# Side-chain swaps in an antibody Fv against an ArnR1-like protein

The target is an ArnR1-like winged helix-turn-helix domain-containing protein from a Candidatus Bathyarchaeota archaeon.

Target sequence: MPHQKPSKLELYVEILRSLEKLQSSNILSIQEATNIEQAFLRRAMSFLEAQNLVRRESVQNETFYMTTPRGDRVSRYFTASPQPEQPNENPLNRLA

Starting Fv, numbered sequentially along each chain: VH: DVQLQESGPSLVKPSQTLSLTCSVTGDIDELGGLSWIRKFPGNRLEYMGYVSYSGSTGYNPSLKSRISITRDTSKNQYYLDLNSVTTEDTATYYCANRYFEYWGQGTLVTVSA VL: DIVLTQSPATLSVTPGNSVSLSCRASQSISLRVHWYQQKSHESPRLLIKYAATRESGIPSRFSGSGSGTDFTLSINSVETEDFGMYFCQQTPGELRTFGGGTKLEIK

Predicted structure:
């Protein structure tokens, strides 16, 4: 009985793990690495940036994304631990 | 700032495993992950591989069957193991943070009978 | 895989003159090129990131340019401390490969 689609949290963690592997990631590289639908990916990057889990560096007319130290800790936490089942709580707020 | 320091043997015999340690002090949040790079006597640099903050690894395909990069986060230490060395593995070995802003001082490893 | 070709392999220059070092990628890498200096008996030092952005503390005589496949490091009015090896590096994907290097030496 596999799930047919991942949760938002699973997708956020996949994005963070992808950024850890990619040194210089623009949105197209992240999409190619994660195979996440583009509209969701753009909203997810905005959310992750607002949570200070990713940051951007704009160079000329290109934007590159990378994880912040807080984003690295979040990625490590959810890679190393079972995910708690708390549907009404944003689990990213539990990480400092 | 973060400080990186390589340590390990300076002489290894052919067919043995080369094992090096990178010790990290200072602001470890600036590390982001750890890469190993080596410089051959002809001044050519070769990227060997990385271990990310979450524990994922990526290796240079030319080394993939022989290399292992691991870490012990409780000790802030990162490790390079290179199996089955030959004299062609003689090089100065460096560790560097994810963004290559901080490098260790390097350690020369000679592979010789 | 992406190959970086640096030229020339050796560049001899009289201090005070200006030089340009070339790095060519086998396929487009956008702005994802970085430049390093390595003097004798020292670790590599990041000079330029993303083709043209000078790292903090790097003298303004160093500048970078280019996009896509052709990249240049320029050193305006070379000083005696500038001699040594210069490497370009590409960072698309998971591997961070280096070019073969250019040796800058006194003429």
């Amino acid at each position: 009985m596999p799930h047919q689609k991942p949760s938002k949290l699973e997708l956020y963690v996949e994005i963070l793990r992808s950024l850890e592997k990619l040194q210089s990631s623009n949105i197209l590289s992240i999409q190619e690495a994660t195979n996440i639908e583009q509209a969701f990916l753009r909203r997810a990057m905005s959310f992750l940036e607002a949570q200070n889990l990713v940051r951007r560096e704009s160079v000329q007319n290109e934007t590159f994304y990378m994880t912040t130290p807080r984003g690295d800790r979040v990625s490590r936490y959810f890679t190393a631990s079972p995910q708690p089942e708390q549907p009404n709580e944003n689990p990213l707020n539990r990480l400092a | 700032d973060v400080q990186l320091q390589e340590s390990g043997p300076s002489l290894v015999k052919p067919s043995q495993t080369l094992s090096l340690t990178c010790s990290v002090t200072g602001d470890i949040d600036e590390l982001g992950g750890l890469s190993w790079i080596r410089k051959f006597p002809g001044n050519r640099l070769e990227y060997m591989g990385y271990v990310s903050y979450s524990g994922s690894t990526g290796y240079n395909p030319s080394l993939k069957s022989r290399i292992s990069i691991t870490r012990d986060t409780s000790k802030n230490q990162y490790y390079l193991d290179l199996n089955s060395v030959t004299t062609e593995d003689t090089a100065t070995y460096y560790c560097a943070n994810r963004y290559f802003e901080y490098w260790g001082q390097g350690t020369l490893v000679t592979v010789s009978a | 895989d992406i190959v970086l070709t640096q030229s020339p392999a050796t560049l001899s220059v009289t201090p005070g003159n200006s030089v340009s070092l070339s790095c060519r990628a086998s396929q487009s890498i956008s702005l994802r090129v970085h430049w390093y200096q390595q003097k004798s008996h020292e670790s590599p030092r990041l000079l330029i990131k993303y083709a043209a952005t000078r790292e903090s503390g790097i003298p303004s005589r160093f500048s970078g340019s280019g996009s896509g496949t052709d990249f240049t490091l320029s050193i305006n009015s070379v000083e005696t401390e500038d001699f040594g090896m210069y490497f370009c590096q590409q960072t698309p994907g998971e591997l961070r490969t280096f070019g073969g290097g250019t040796k800058l030496e006194i003429k």

Every structure, and every gain, loss or lack of change described here, is computed rather than measured.

## 1. VL A52V

VL A52, in CDR-L2, makes no steady contact with the target. The swap is predicted to strengthen binding, and this mutant becomes the incumbent. Valine just reaches target V59 and Q60. Its extra methyl groups may add nonpolar surface at the rim, though so light a touch hardly explains the gain.

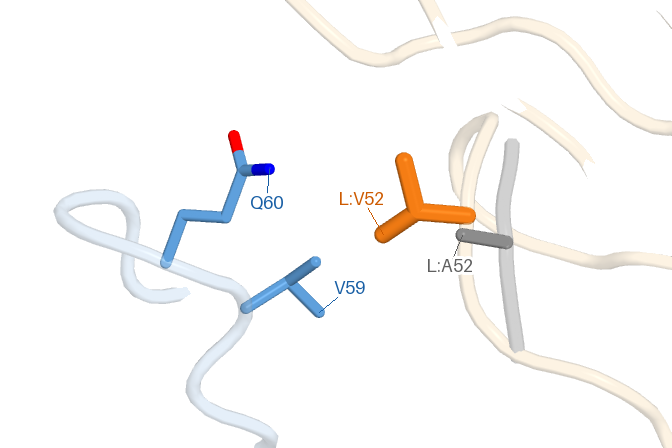
VL A52V near target V59 and Q60, with the old side chain gray, the new one orange and target residues blue. Here and below, any dashes link polar atoms that lie close in one sampled model; the text counts only contacts that most of the models share.

## 2. VH S52R + VH S56Y + VL R32L

In CDR-H2, VH S52 packs against target E20 and VH S56 grazes K21. VL R32, in CDR-L1, hydrogen-bonds to target N26 and the S24 backbone, and rests on S24 and F64.

The combination is computed to be unfavorable. The new arginine bonds to target Q23 and the E20 backbone, tyrosine packs on K21, and leucine keeps only F64. VH Y50, Y53 and T73 each lose a contact. Two larger side chains may crowd CDR-H2, but no single swap can be blamed.

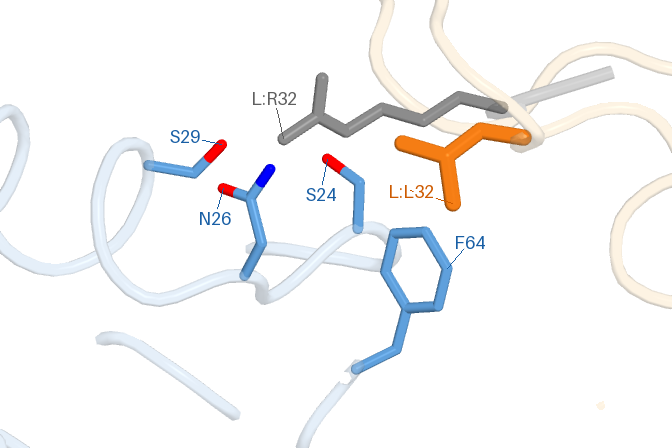
VL R32L with target S24, N26, S29 and F64.

## 3. VL R96H

From CDR-L3, VL R96 hydrogen-bonds to the target K21 backbone and lies against Q23. Histidine here is predicted to be deleterious. It packs on and bonds to Q23 but gives up K21, while several other contacts shift. The shorter side chain probably cannot reach the carbonyl that arginine holds.

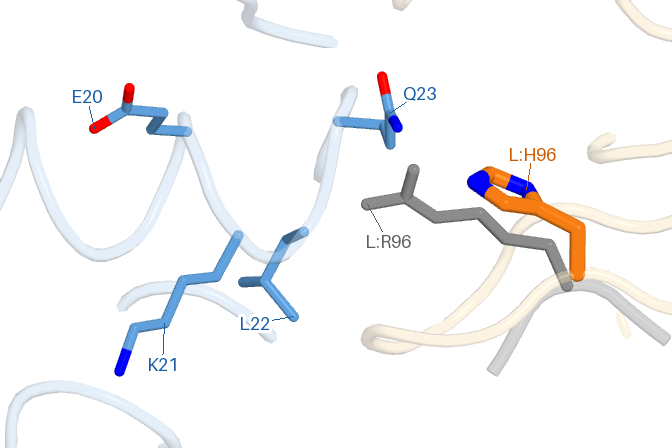
VL R96H beside target E20, K21, L22 and Q23.

## 4. VH E30D

VH E30, in CDR-H1, has no lasting target contact. The swap is predicted to be neutral, so the incumbent stays. Aspartate has none either, and shortening an unengaged side chain while keeping its charge presumably matters little.

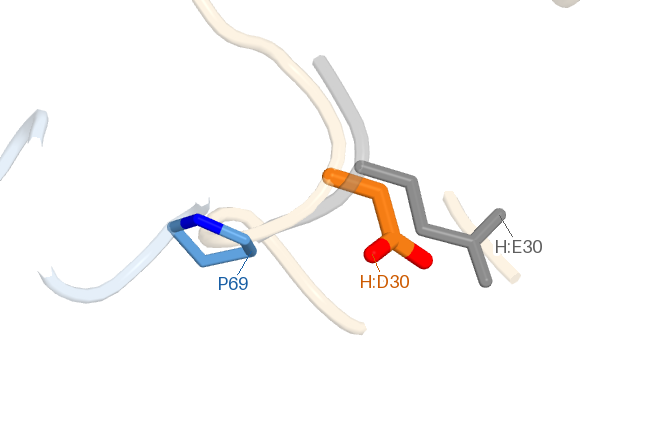
VH E30D and target P69.

## 5. VH S56I + VL R32L

VH S56 only brushes target K21, while VL R32 bonds to N26 and the S24 backbone and packs on S24 and F64.

This pair is predicted to strengthen binding, and both swaps are carried forward. Isoleucine lies against target R17, E20 and K21, plausibly covering the nonpolar stems of these charged helix residues. Leucine retains only F64. Because mutant 2 also carries VL R32L, the difference between the two lies in CDR-H2, although the leucine's own contribution is unresolved.

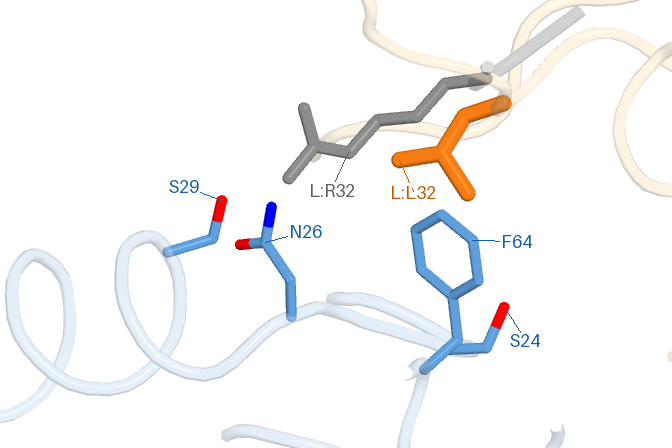
VL R32L among target S24, N26, S29 and F64.

## 6. VH Y53F + VH I56V

VH Y53, in CDR-H2, packs against target D72, R73 and R76, and VH I56 covers R17, E20 and K21. Together the swaps are predicted to weaken binding. Phenylalanine keeps all three of its neighbors, whereas valine touches only K21. Either the thinner packing or the removal of a hydroxyl from charged surroundings could be responsible.

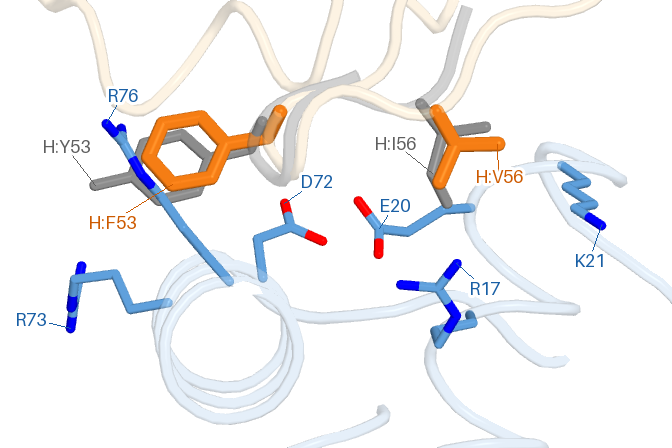
VH Y53F and VH I56V with target R17, E20, K21, D72, R73 and R76.

## 7. VH D29M + VH G32K + VH S54D

In CDR-H1, VH D29 forms a salt bridge with target R73 and packs on P69, and VH G32 skims D72. VH S54, in CDR-H2, bonds to target E20 through both backbone and side chain and rests on R76.

The mutant is computed to be strongly unfavorable. It yields no reliable model of the complex, so its contacts cannot be read. Removing a salt bridge, replacing a glycine with a long side chain and setting a carboxylate beside E20 are all plausible costs.

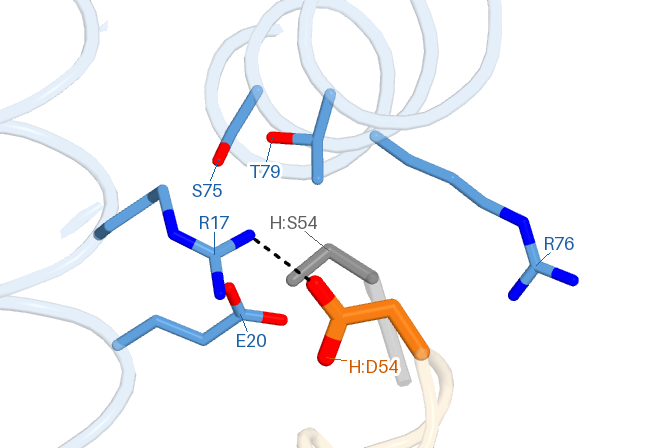
VH S54D with target R17, E20, S75, R76 and T79.

## 8. VL L32R + VL Y50F + VL E94Y

VL L32 touches target F64. VL Y50, in CDR-L2, bonds to target S24 and lies across the strand residues E57, V59 and F64. VL E94, in CDR-L3, rests on target K21.

These swaps are predicted to be deleterious. Arginine keeps F64 and bonds to target S29, phenylalanine preserves the packing without the S24 bond, and tyrosine contacts K21 and L22. Losing a negative charge near K21 may hurt, but the three effects cannot be separated.

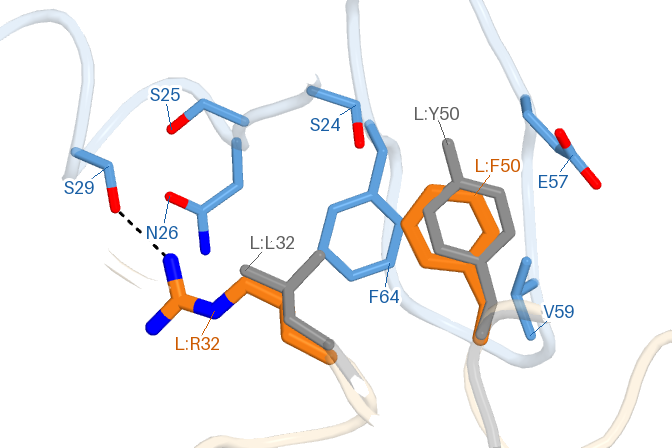
VL Y50F and VL L32R with target S24, S25, N26, S29, E57, V59 and F64.

## 9. VL Y50T

VL Y50 bonds to target S24 and packs on E57, V59 and F64. Threonine is predicted to leave binding about the same and is not adopted. It contacts only V59 and F64. The ring and the S24 bond thus appear dispensable, which makes the missing hydroxyl a less likely explanation for mutant 8.

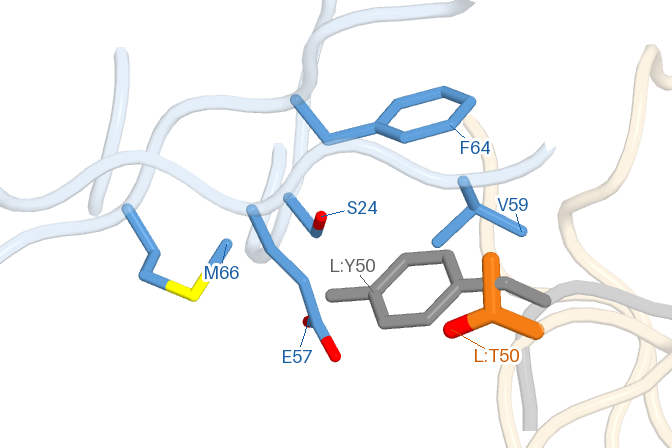
VL Y50T facing target S24, E57, V59, F64 and M66.

## 10. VL T53V + VL G93A

VL T53, in CDR-L2, lightly touches target E57 and V59, and VL G93, in CDR-L3, grazes K21 and L22. The computed effect is neutral, and neither swap is kept. Valine settles against V59, while alanine makes no steady contact. These peripheral changes may simply be too small to register.

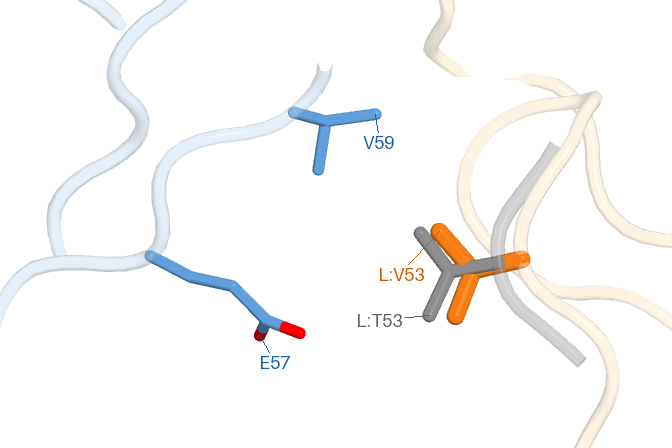
VL T53V next to target E57 and V59.

## 11. VH D29Q + VH S54N + VH R98H

VH D29 pairs with target R73 and touches P69, and VH S54 bonds to E20 and touches R76. VH R98, in CDR-H3, forms a salt bridge with target D72 and hydrogen bonds with T67 and the L19 and Q23 backbones.

The trio is predicted to weaken binding greatly. Glutamine still hydrogen-bonds to R73, and asparagine bonds to E20, S75 and the D72 backbone. Histidine contacts Q23 and the E20 backbone but abandons L19, T67 and D72. The new hydrogen bonds probably cannot replace two salt bridges and the arginine's wider network.

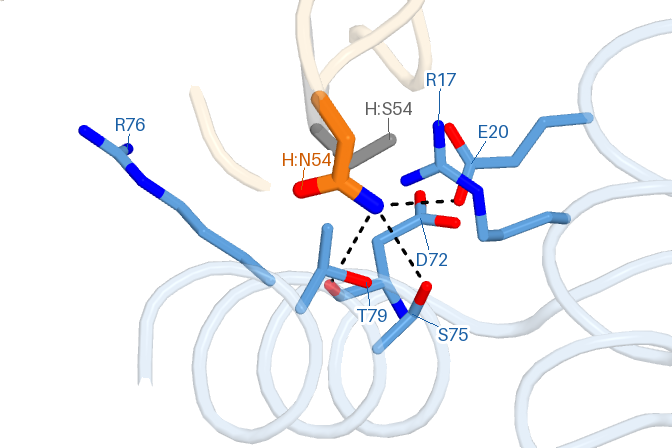
VH S54N with target R17, E20, D72, S75, R76 and T79.

## 12. VH Y99F + VL T53V + VL T91S

VH Y99, in CDR-H3, packs on target Q23. VL T53 skims target E57 and V59, and VL T91, in CDR-L3, only just meets L22.

This mutant is predicted to be beneficial and takes over as the incumbent. Phenylalanine contacts both Q23 and M66, valine packs on V59, and serine rests against Q23. VH R98 trades its hydrogen bonds with target Q23 for one to the L22 backbone. A less polar ring may suit M66, and a smaller neighbor may accommodate Q23. Since VL T53V appears in the neutral mutant 10, the other two swaps are likelier contributors.

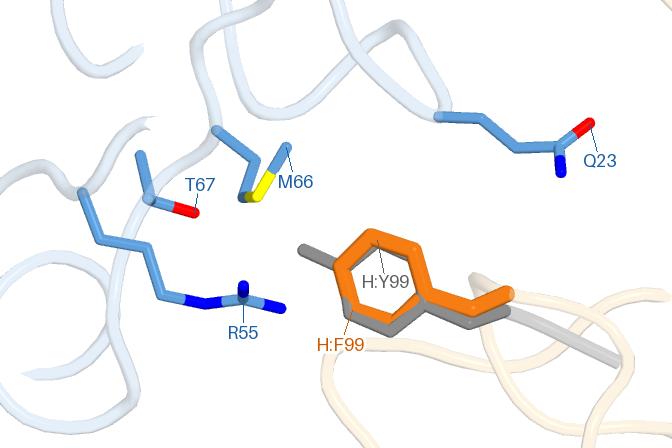
VH Y99F with target Q23, R55, M66 and T67.

## 13. VH Y53W + VL L32Y

VH Y53 packs on target D72, R73 and R76 and bonds through its backbone to E20. VL L32 rests on target F64.

The larger aromatics are computed to be unfavorable. Tryptophan keeps the packing but loses the E20 bond, while tyrosine keeps F64 and adds a bond to the target N26 backbone. Extra bulk may shift either loop, though the contacts do not settle which swap matters.

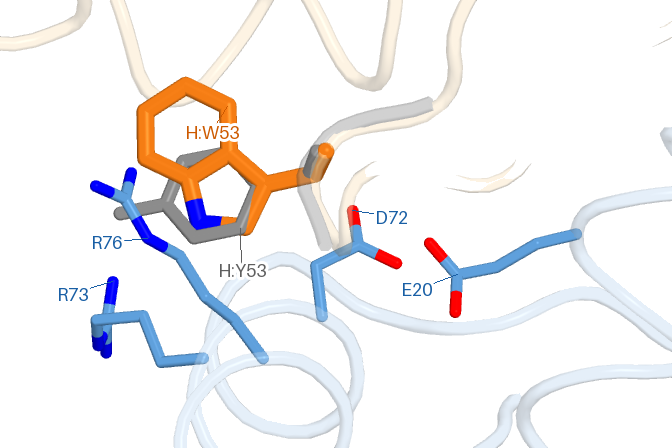
VH Y53W with target E20, D72, R73 and R76.

## 14. VL G93A

VL G93 makes glancing contact with target L22. Alanine is predicted to be neutral, leaving the incumbent in place. It touches L22 just as lightly, and VL L31 picks up target Q60. The loop apparently has room for a methyl group but little use for it.

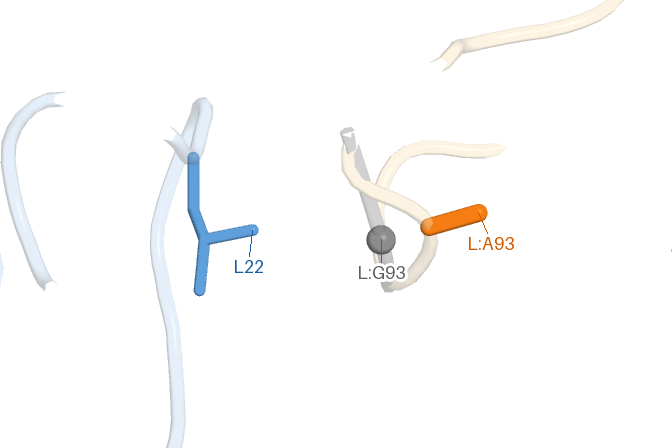
VL G93A near target L22.

## 15. VH S54T + VL S30L + VL L32Y

VH S54 bonds to target E20 through backbone and side chain and packs on R76. In CDR-L1, VL S30 brushes target E62 and F64, and VL L32 contacts F64.

A large loss of binding is predicted. Threonine retains only its side-chain bond to E20 and presses against E20, S75 and R76. Leucine grazes target N26 and E62, and tyrosine again contacts F64 and the N26 backbone. All three mutants that replace VH S54 fare very poorly, suggesting a tight site suited to serine, but each carries other swaps.

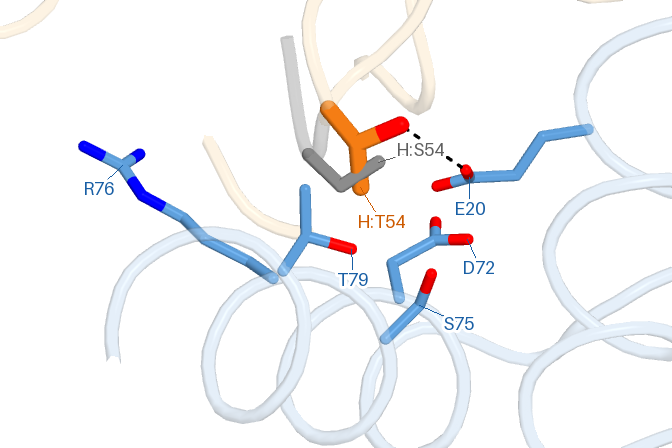
VH S54T with target E20, D72, S75, R76 and T79.

## 16. VH I56Y + VH F100N

VH I56 now packs on target R17 and K21, whereas VH F100, in CDR-H3, has no steady target contact. Little net change is computed, and the pair is set aside. Tyrosine touches only K21, asparagine stays out of contact, and hydrogen bonds rearrange around target K21 and Q23. Contact with R17 therefore seems optional, and the tolerance of tyrosine casts more suspicion on VH S52R in mutant 2.

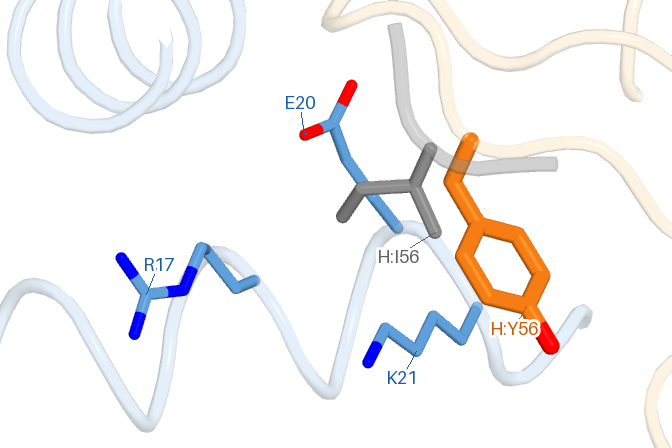
VH I56Y with target R17, E20 and K21.

## 17. VL G93R

VL G93 sits at the fringe of target L22. The swap is predicted to be neutral, and the incumbent stands. Arginine also scarcely touches L22, so its length and charge probably extend into solvent.

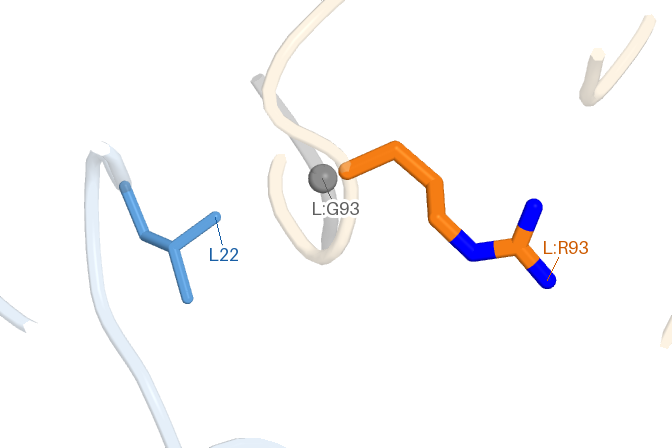
VL G93R beside target L22.

## What the predictions favor

The best design is mutant 12, which carries VH S56I + VH Y99F + VL R32L + VL A52V + VL T53V + VL T91S. Its interface is modelled with confidence, and it is predicted to bind far better than the starting Fv.

Final Fv: VH: DVQLQESGPSLVKPSQTLSLTCSVTGDIDELGGLSWIRKFPGNRLEYMGYVSYSGITGYNPSLKSRISITRDTSKNQYYLDLNSVTTEDTATYYCANRFFEYWGQGTLVTVSA VL: DIVLTQSPATLSVTPGNSVSLSCRASQSISLLVHWYQQKSHESPRLLIKYAVVRESGIPSRFSGSGSGTDFTLSINSVETEDFGMYFCQQSPGELRTFGGGTKLEIK

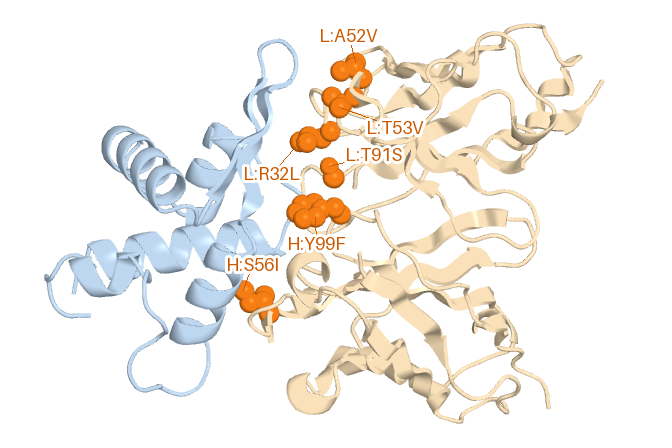
The final complex, with the target pale blue, the Fv pale orange and side chains that differ from the start as orange spheres.

Against the target's helices, the predictions favor keeping the polar anchors: acidic VH D29 for target R73, small hydroxyl-bearing VH S52 and S54 for E20, and VH R98 for D72, T67 and the L19 and L22 backbones. They also favor tyrosine at VH 53 against target D72, R73 and R76. This evidence comes from combined swaps, whereas the preference for VL R96, which reaches the target K21 backbone, rests on a single swap.

The predicted gains accompany modest, mostly nonpolar changes. These place isoleucine at VH 56 over target R17 and K21, phenylalanine at VH 99 against Q23 and M66, serine at VL 91 beside Q23, leucine at VL 32 on F64, and valines at VL 52 and 53 near V59. Only VL A52V is computed to help on its own. VH 30, VL 50 and VL 93 tolerate some variation without benefit.

The predictions argue against combinations that break the salt bridges, enlarge VH 52 to 54 or put tyrosine at VL 32, and against trading either anchoring arginine for histidine.